A minibinder on the surface of a bacterial HAD family phosphatase

The starting design was a 67-residue minibinder that laid an N-terminal loop and two helices against a mostly helical face of its target, a bacterial HAD family phosphatase. Nothing was measured at the bench; all structures and effects on binding were computed.

Target sequence: MEMDKKAVLFDFDGVTVKSMEQHFDAWRNAFAEWGVHITPDEFFLLEGQGIDTIAHYLGKKHGLSEEQVNAVIKRKKNYYNQFMRLEFYEHFHEMIHGLYEKKIPMAVVTGGDRDRVQKVVETHFDHYFSAVVTIDDVERGKPHPDPFLKAAQLLNVEPESCIVVENAPMGIQGAKAANMTVIAVTTTLPPKHLKQADYIAKDFYEVEKYLHRLLGITG

Starting binder sequence: MEILTPESLEGFSPEEKKKKRFQSYLMYIDQLVDIAKLAPKLSDEQVKKAVEFANENYRRTDALFDQ

Structure prediction before any mutation:
Amino acid sequence: MEMDKKAVLFDFDGVTVKSMEQHFDAWRNAFAEWGVHITPDEFFLLEGQGIDTIAHYLGKKHGLSEEQVNAVIKRKKNYYNQFMRLEFYEHFHEMIHGLYEKKIPMAVVTGGDRDRVQKVVETHFDHYFSAVVTIDDVERGKPHPDPFLKAAQLLNVEPESCIVVENAPMGIQGAKAANMTVIAVTTTLPPKHLKQADYIAKDFYEVEKYLHRLLGITG
Amino acid sequence: MEILTPESLEGFSPEEKKKKRFQSYLMYIDQLVDIAKLAPKLSDEQVKKAVEFANENYRRTDALFDQ
Repeated sequence: MEMDKKAVLFDFDGVTVKSMEQHFDAWRNAFAEWGVHITPDEFFLLEGQGIDTIAHYLGKKHGLSEEQVNAVIKRKKNYYNQFMRLEFYEHFHEMIHGLYEKKIPMAVVTGGDRDRVQKVVETHFDHYFSAVVTIDDVERGKPHPDPFLKAAQLLNVEPESCIVVENAPMGIQGAKAANMTVIAVTTTLPPKHLKQADYIAKDFYEVEKYLHRLLGITG
Repeated sequence: MEILTPESLEGFSPEEKKKKRFQSYLMYIDQLVDIAKLAPKLSDEQVKKAVEFANENYRRTDALFDQ
């Protein structure tokens, strides 16, 4: 039987910020320096894991040496940080403002590092999020449940009372392993890659409708 | 699918653009250093292609700041 829902955990890249194409472009350029041409799906299906994990997996798959992989990691960060433009999805701010007004505890759960994520949250999302869990806070990132369980702990709620909003298979897998309800949003990948989620939404208007129903918000 | 486009520079102040232009040059230098460090383990053709990519990427990126 499903527990009453009390809190919402949001992914960062592809949910809180519209960043996935820019991340792919940074990876694509970094690998292209060594003649490796990755596809969008190669990256999007691995997203949610840390930069080192993704780089070593793709580098080894494409025959790069460890030294080349280290160069790719450094360059990916440089490409992303140099030319990233901060963009947001339609209705996302309005949605989380509404949840905040209803006193719903909220957190960000990301495979990104704290330096990149914390500044955006502090600058553009006021005090909406009571916790931010990054790769720096856990020994194991997505697809392990550890970052989601850490967020539930910080919000002082049972894992089963959490709803997760995710865009990527690795995050969905981690959230399900934490016994959480998952709404996937198709900002990055089509529904066929998101079937482990409990609900699939096309945009944040649909995410909001699912959230309101699950949280018992009328109105 | 280029990360570096005129649109990618929109919203930055002139001071921010000047800093980013200099950092683009530093990235180019760092890329050439990486190629030089790895050159003993690479074929002549791999080194040539890596240098050609670095040169073209820098030229294209730097030109964006003249827009």

The binder's first helix supplied much of the interface. Its D30 and D34 formed salt bridges with target K74 and R75, while its D34, I35 and L38 gathered around target W34. From the second helix, F53 rested on target A32 and E33, and the N-terminal loop reached target F83. Every mutation below was in the binder.

The first step, D30Q+D34M+F53L, was predicted to destabilize the complex severely. It removed both carboxylates facing target K74 and R75, along with the ring over target A32 and E33. The binder could no longer be placed reliably, so lost charge pairing was only a plausible cause.

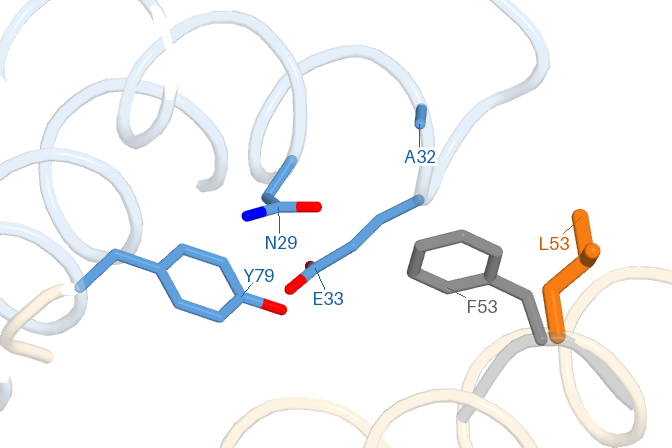
F53L overlaid on the earlier pose near target A32 and E33, with the old side chain gray, the new one orange and target residues blue. Dashes in these pictures mark polar contacts in a single prediction; the text goes by what most predictions agree on, which may be fewer bonds.

With I3F+K20L+Q31E, predicted binding was far weaker, again without a trustworthy pose. Binder I3 had touched target D25, A26 and F83, and binder K20 had hydrogen-bonded to target Q82. Binder Q31 had hydrogen-bonded to target E33, which a glutamate might instead repel.

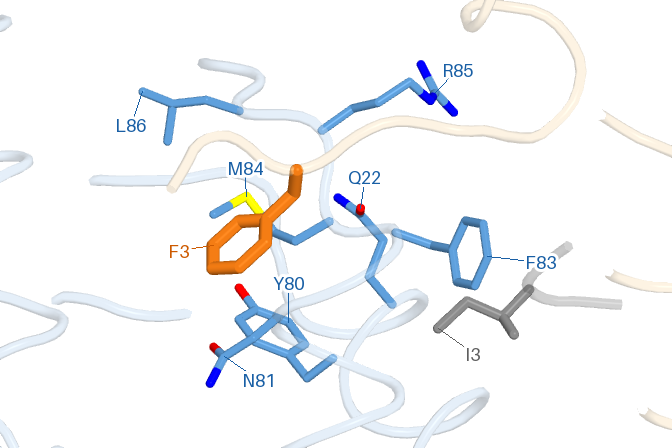
I3F overlaid on the earlier pose near target F83, M84 and R85.

F12K+S24Q+L42W made the modelled interaction much weaker and left the binder's placement uncertain. Binder F12 had no lasting contact, binder S24 only grazed target Q82, and binder L42 brushed target W34 and Q68. Such marginal contacts did not explain the loss.

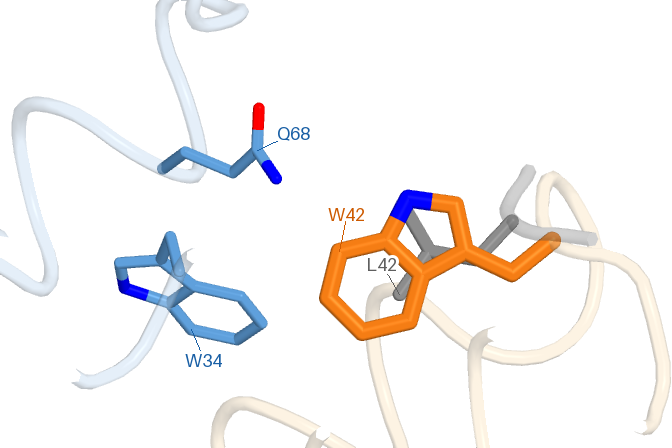
L42W overlaid on the earlier pose beside target W34 and Q68.

L9M+D30F+L42V was predicted to destabilize the complex greatly, and no dependable pose emerged. Both leucines had been peripheral, so the likeliest cause was the exchange of binder D30 for a ring unable to form salt bridges with target K74 and R75.

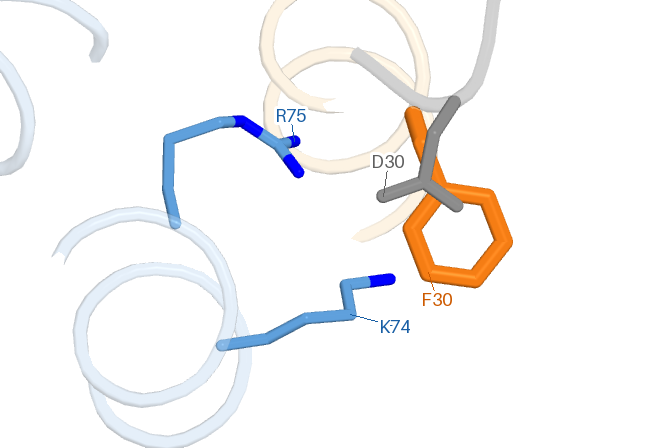
D30F overlaid on the earlier pose beside target K74 and R75.

The next step, T5K, made predicted binding stronger. Neither threonine nor lysine at this loop position held a steady contact, and binder E7 lost its backbone hydrogen bond to target R85, so the contacts left the gain unexplained. This variant became the working design.

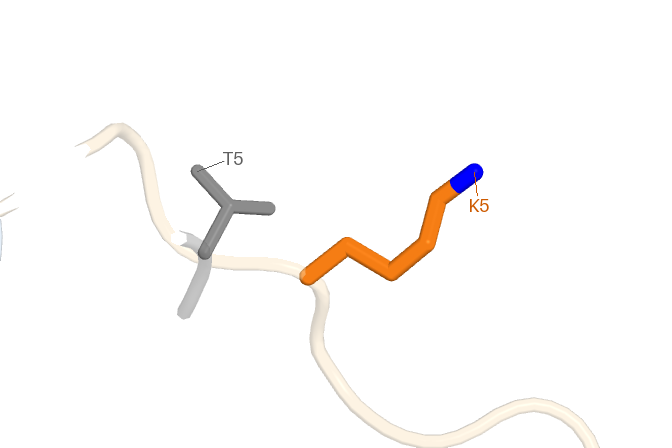
T5K with the old binder overlaid on the new pose and no target residue near enough to draw.

On that background, M27L+D34L+F53M gave a far weaker modelled interaction, with no reliable placement. Binder M27 had lain across target N78, Y79 and Q82, where a branched leucine might fit less well. The salt bridges of binder D34 and the ring of binder F53 went too, so blame could not be apportioned.

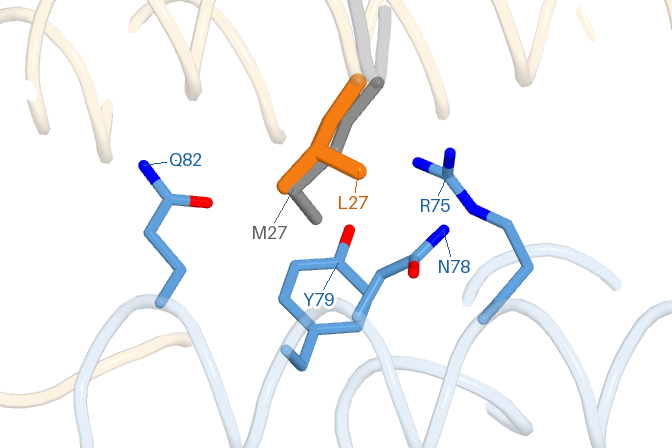
M27L among target R75, N78, Y79 and Q82.

Q23F left predicted binding essentially unchanged. The glutamine on the first helix had skimmed target Q82, whereas phenylalanine lay against target N78 and Q82. Covering these polar amides with a nonpolar ring apparently offered little, and the mutation was not kept.

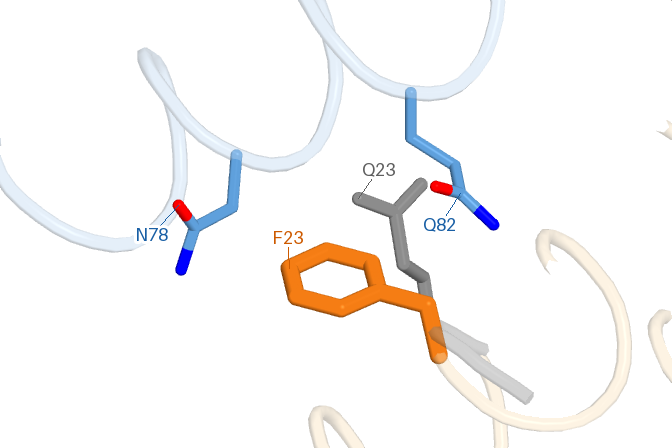
Q23F beside target N78 and Q82.

Q31I alone was predicted to destabilize the complex sharply. Like the working design's glutamine, isoleucine sat against target E33 and R75, but binder D34 lost contact with target W34, and binder M27 traded target Q82 for R75. The cost may have come from these disturbed neighbours.

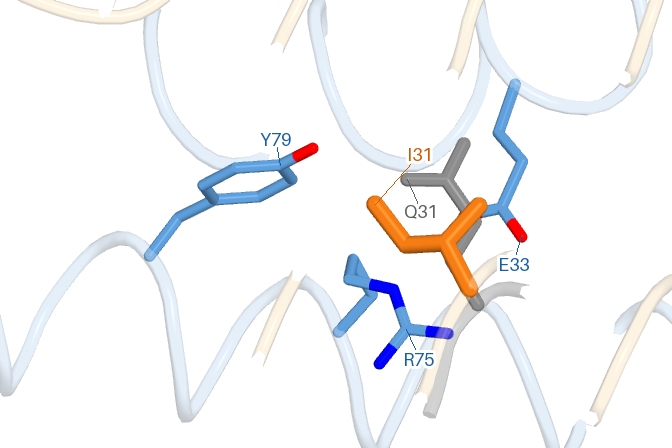
Q31I near target E33, R75 and Y79.

After D34E, the modelled interaction was much weaker. Aspartate had touched target W34 and paired with target K74 and R75; glutamate kept none of this and leaned on target A71. With the charge unchanged, one extra methylene seemed enough to misplace the carboxylate.

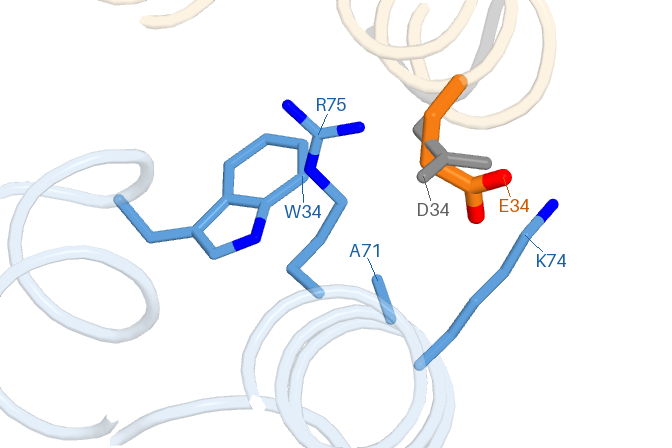
D34E among target W34, A71, K74 and R75.

E10D+Q31V+F53H weakened predicted binding greatly. Each position kept its target partners: R85 for the loop backbone, E33 and R75 for valine, and A32 and E33 for histidine. As with Q31I, however, binder D34 left target W34 and binder M27 left target Q82, suggesting a similar disturbance of the first helix.

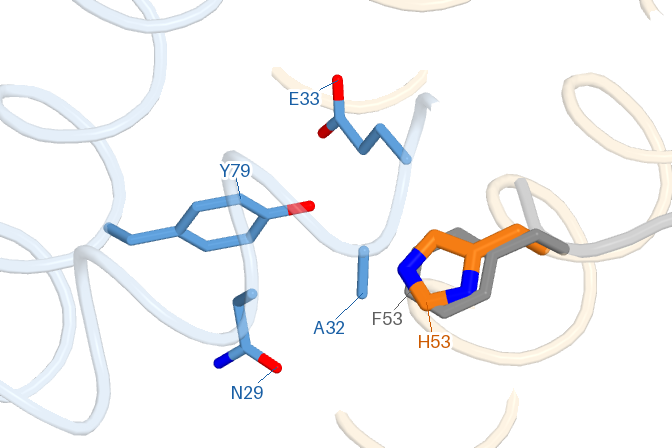
F53H near target N29, A32 and E33.

S8K made no appreciable difference to the modelled interaction. Serine and lysine alike only brushed target R85 from the loop, consistent with a side chain that mattered little. The working design still carried T5K alone.

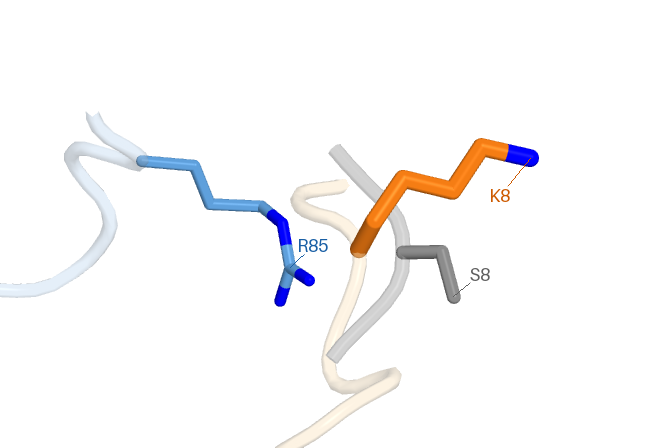
S8K beside target R85.

L4F+K20L+D34E was predicted to destabilize the complex heavily. Binder residue 4 gave up target D25 and a backbone hydrogen bond to target N29, its new ring lying on target Y79 and F83. Binder L20 touched target Q82 and F83 without lysine's hydrogen bonds, and binder E34 paired only with target K74. D34E, already costly alone, could have accounted for much of this.

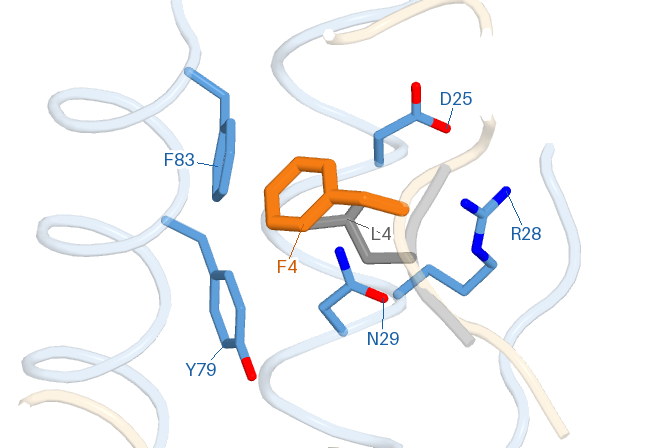
L4F among target D25, N29, Y79 and F83.

With F53L by itself, predicted binding was far weaker. Leucine did not maintain the ring's contact with target A32 and E33, and the binder shifted. Its D34 and I35 came away from target W34, and its D34 lost target R75. The aromatic ring appeared to brace the neighbouring helix's contacts as well as making its own.

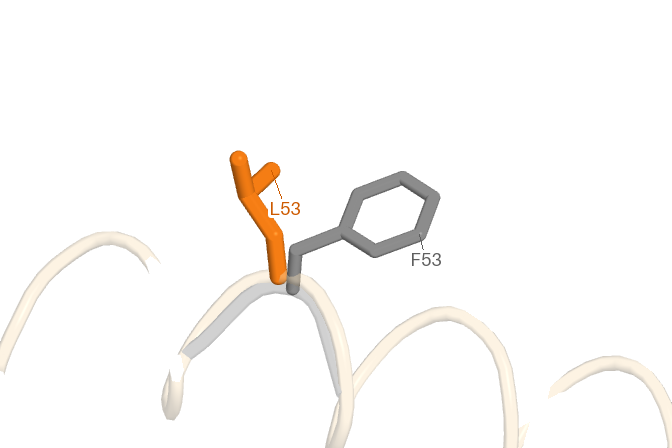
F53L with the old binder overlaid on the new pose and no target residue within drawing distance.

L4V+Q31I+A50S was predicted to stabilize the complex and was carried into the working design. Valine kept leucine's contacts with target D25 and N29 while exchanging target F83 for R28. On the second helix, alanine had scarcely reached target E33, but serine hydrogen-bonded to its backbone. Binder M27, L42 and F53 gained contacts with target R75, W34 and N29, respectively. Isoleucine still lay on target E33 and R75, yet this time binder D34 stayed on target W34. The accompanying mutations apparently offset or accommodated Q31I, though neither was tested alone.

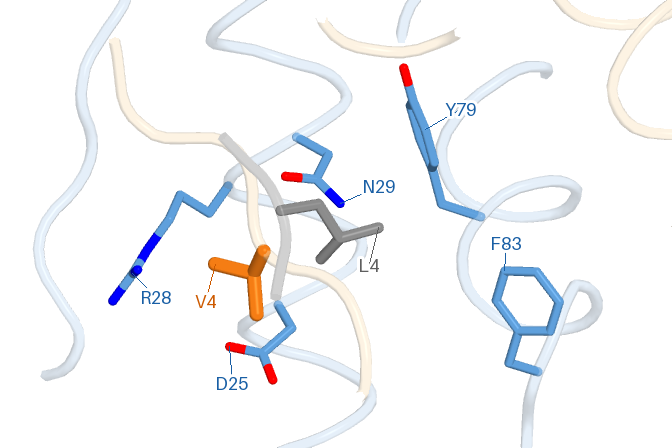
L4V near target D25, R28 and N29.

I31Y then made the modelled interaction much weaker. Tyrosine kept the contacts with target E33 and R75 and added a hydrogen bond to the backbone of the former. Although further hydrogen bonds appeared elsewhere, binder D34 lost its salt bridge to target R75, and binder F12 and K20 left target F83. Making room for the larger ring probably cost more than the new bonds returned.

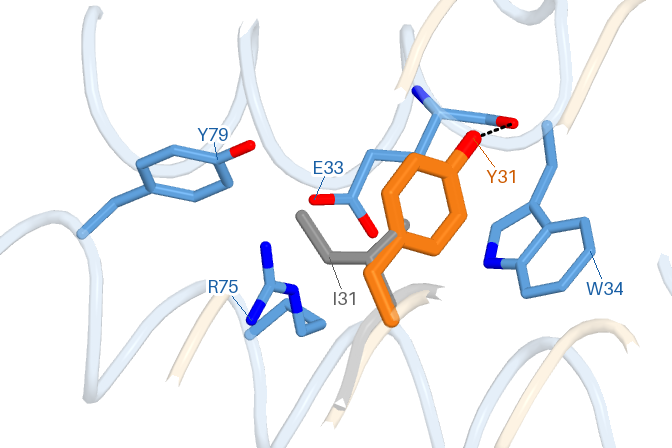
I31Y among target E33, W34, R75 and Y79.

The best design overall was therefore L4V+T5K+Q31I+A50S, with a confidently modelled interface and far stronger predicted binding than the start.

Final binder sequence: MEIVKPESLEGFSPEEKKKKRFQSYLMYIDILVDIAKLAPKLSDEQVKKSVEFANENYRRTDALFDQ

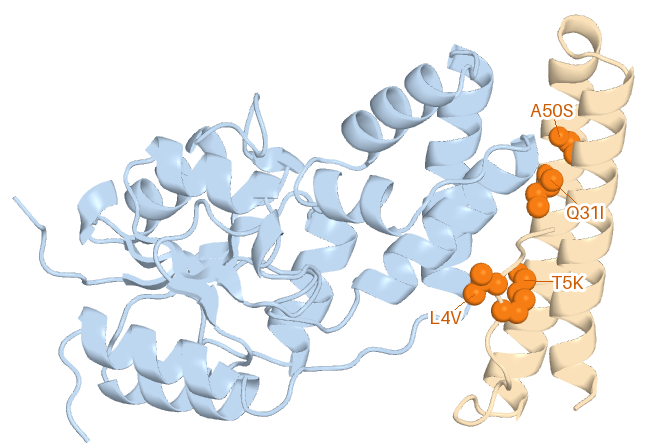
The final complex, with the target pale blue, the binder pale orange and side chains that differ from the start as orange spheres.

Against this target, the predictions favored short acidic side chains at binder positions 30 and 34, facing target K74 and R75, and phenylalanine at binder position 53, over target A32 and E33. Around these, the best model surrounded target W34 with binder I35, L38 and L42, and target F83 with nonpolar groups from the loop and second helix. Binder M27 spanned target R75 to Q82, and binder K20 hydrogen-bonded to the target backbone. Lysine was favored at binder position 5, while valine at 4, isoleucine at 31 and serine at 50 were supported only as a set. The predictions argued against lengthening binder D34, replacing binder F53 with leucine, or changing binder position 31 alone to isoleucine or tyrosine, and they disfavored every combination that removed either key aspartate. New contacts were expected to help only when the existing salt bridges and packing around target W34 survived.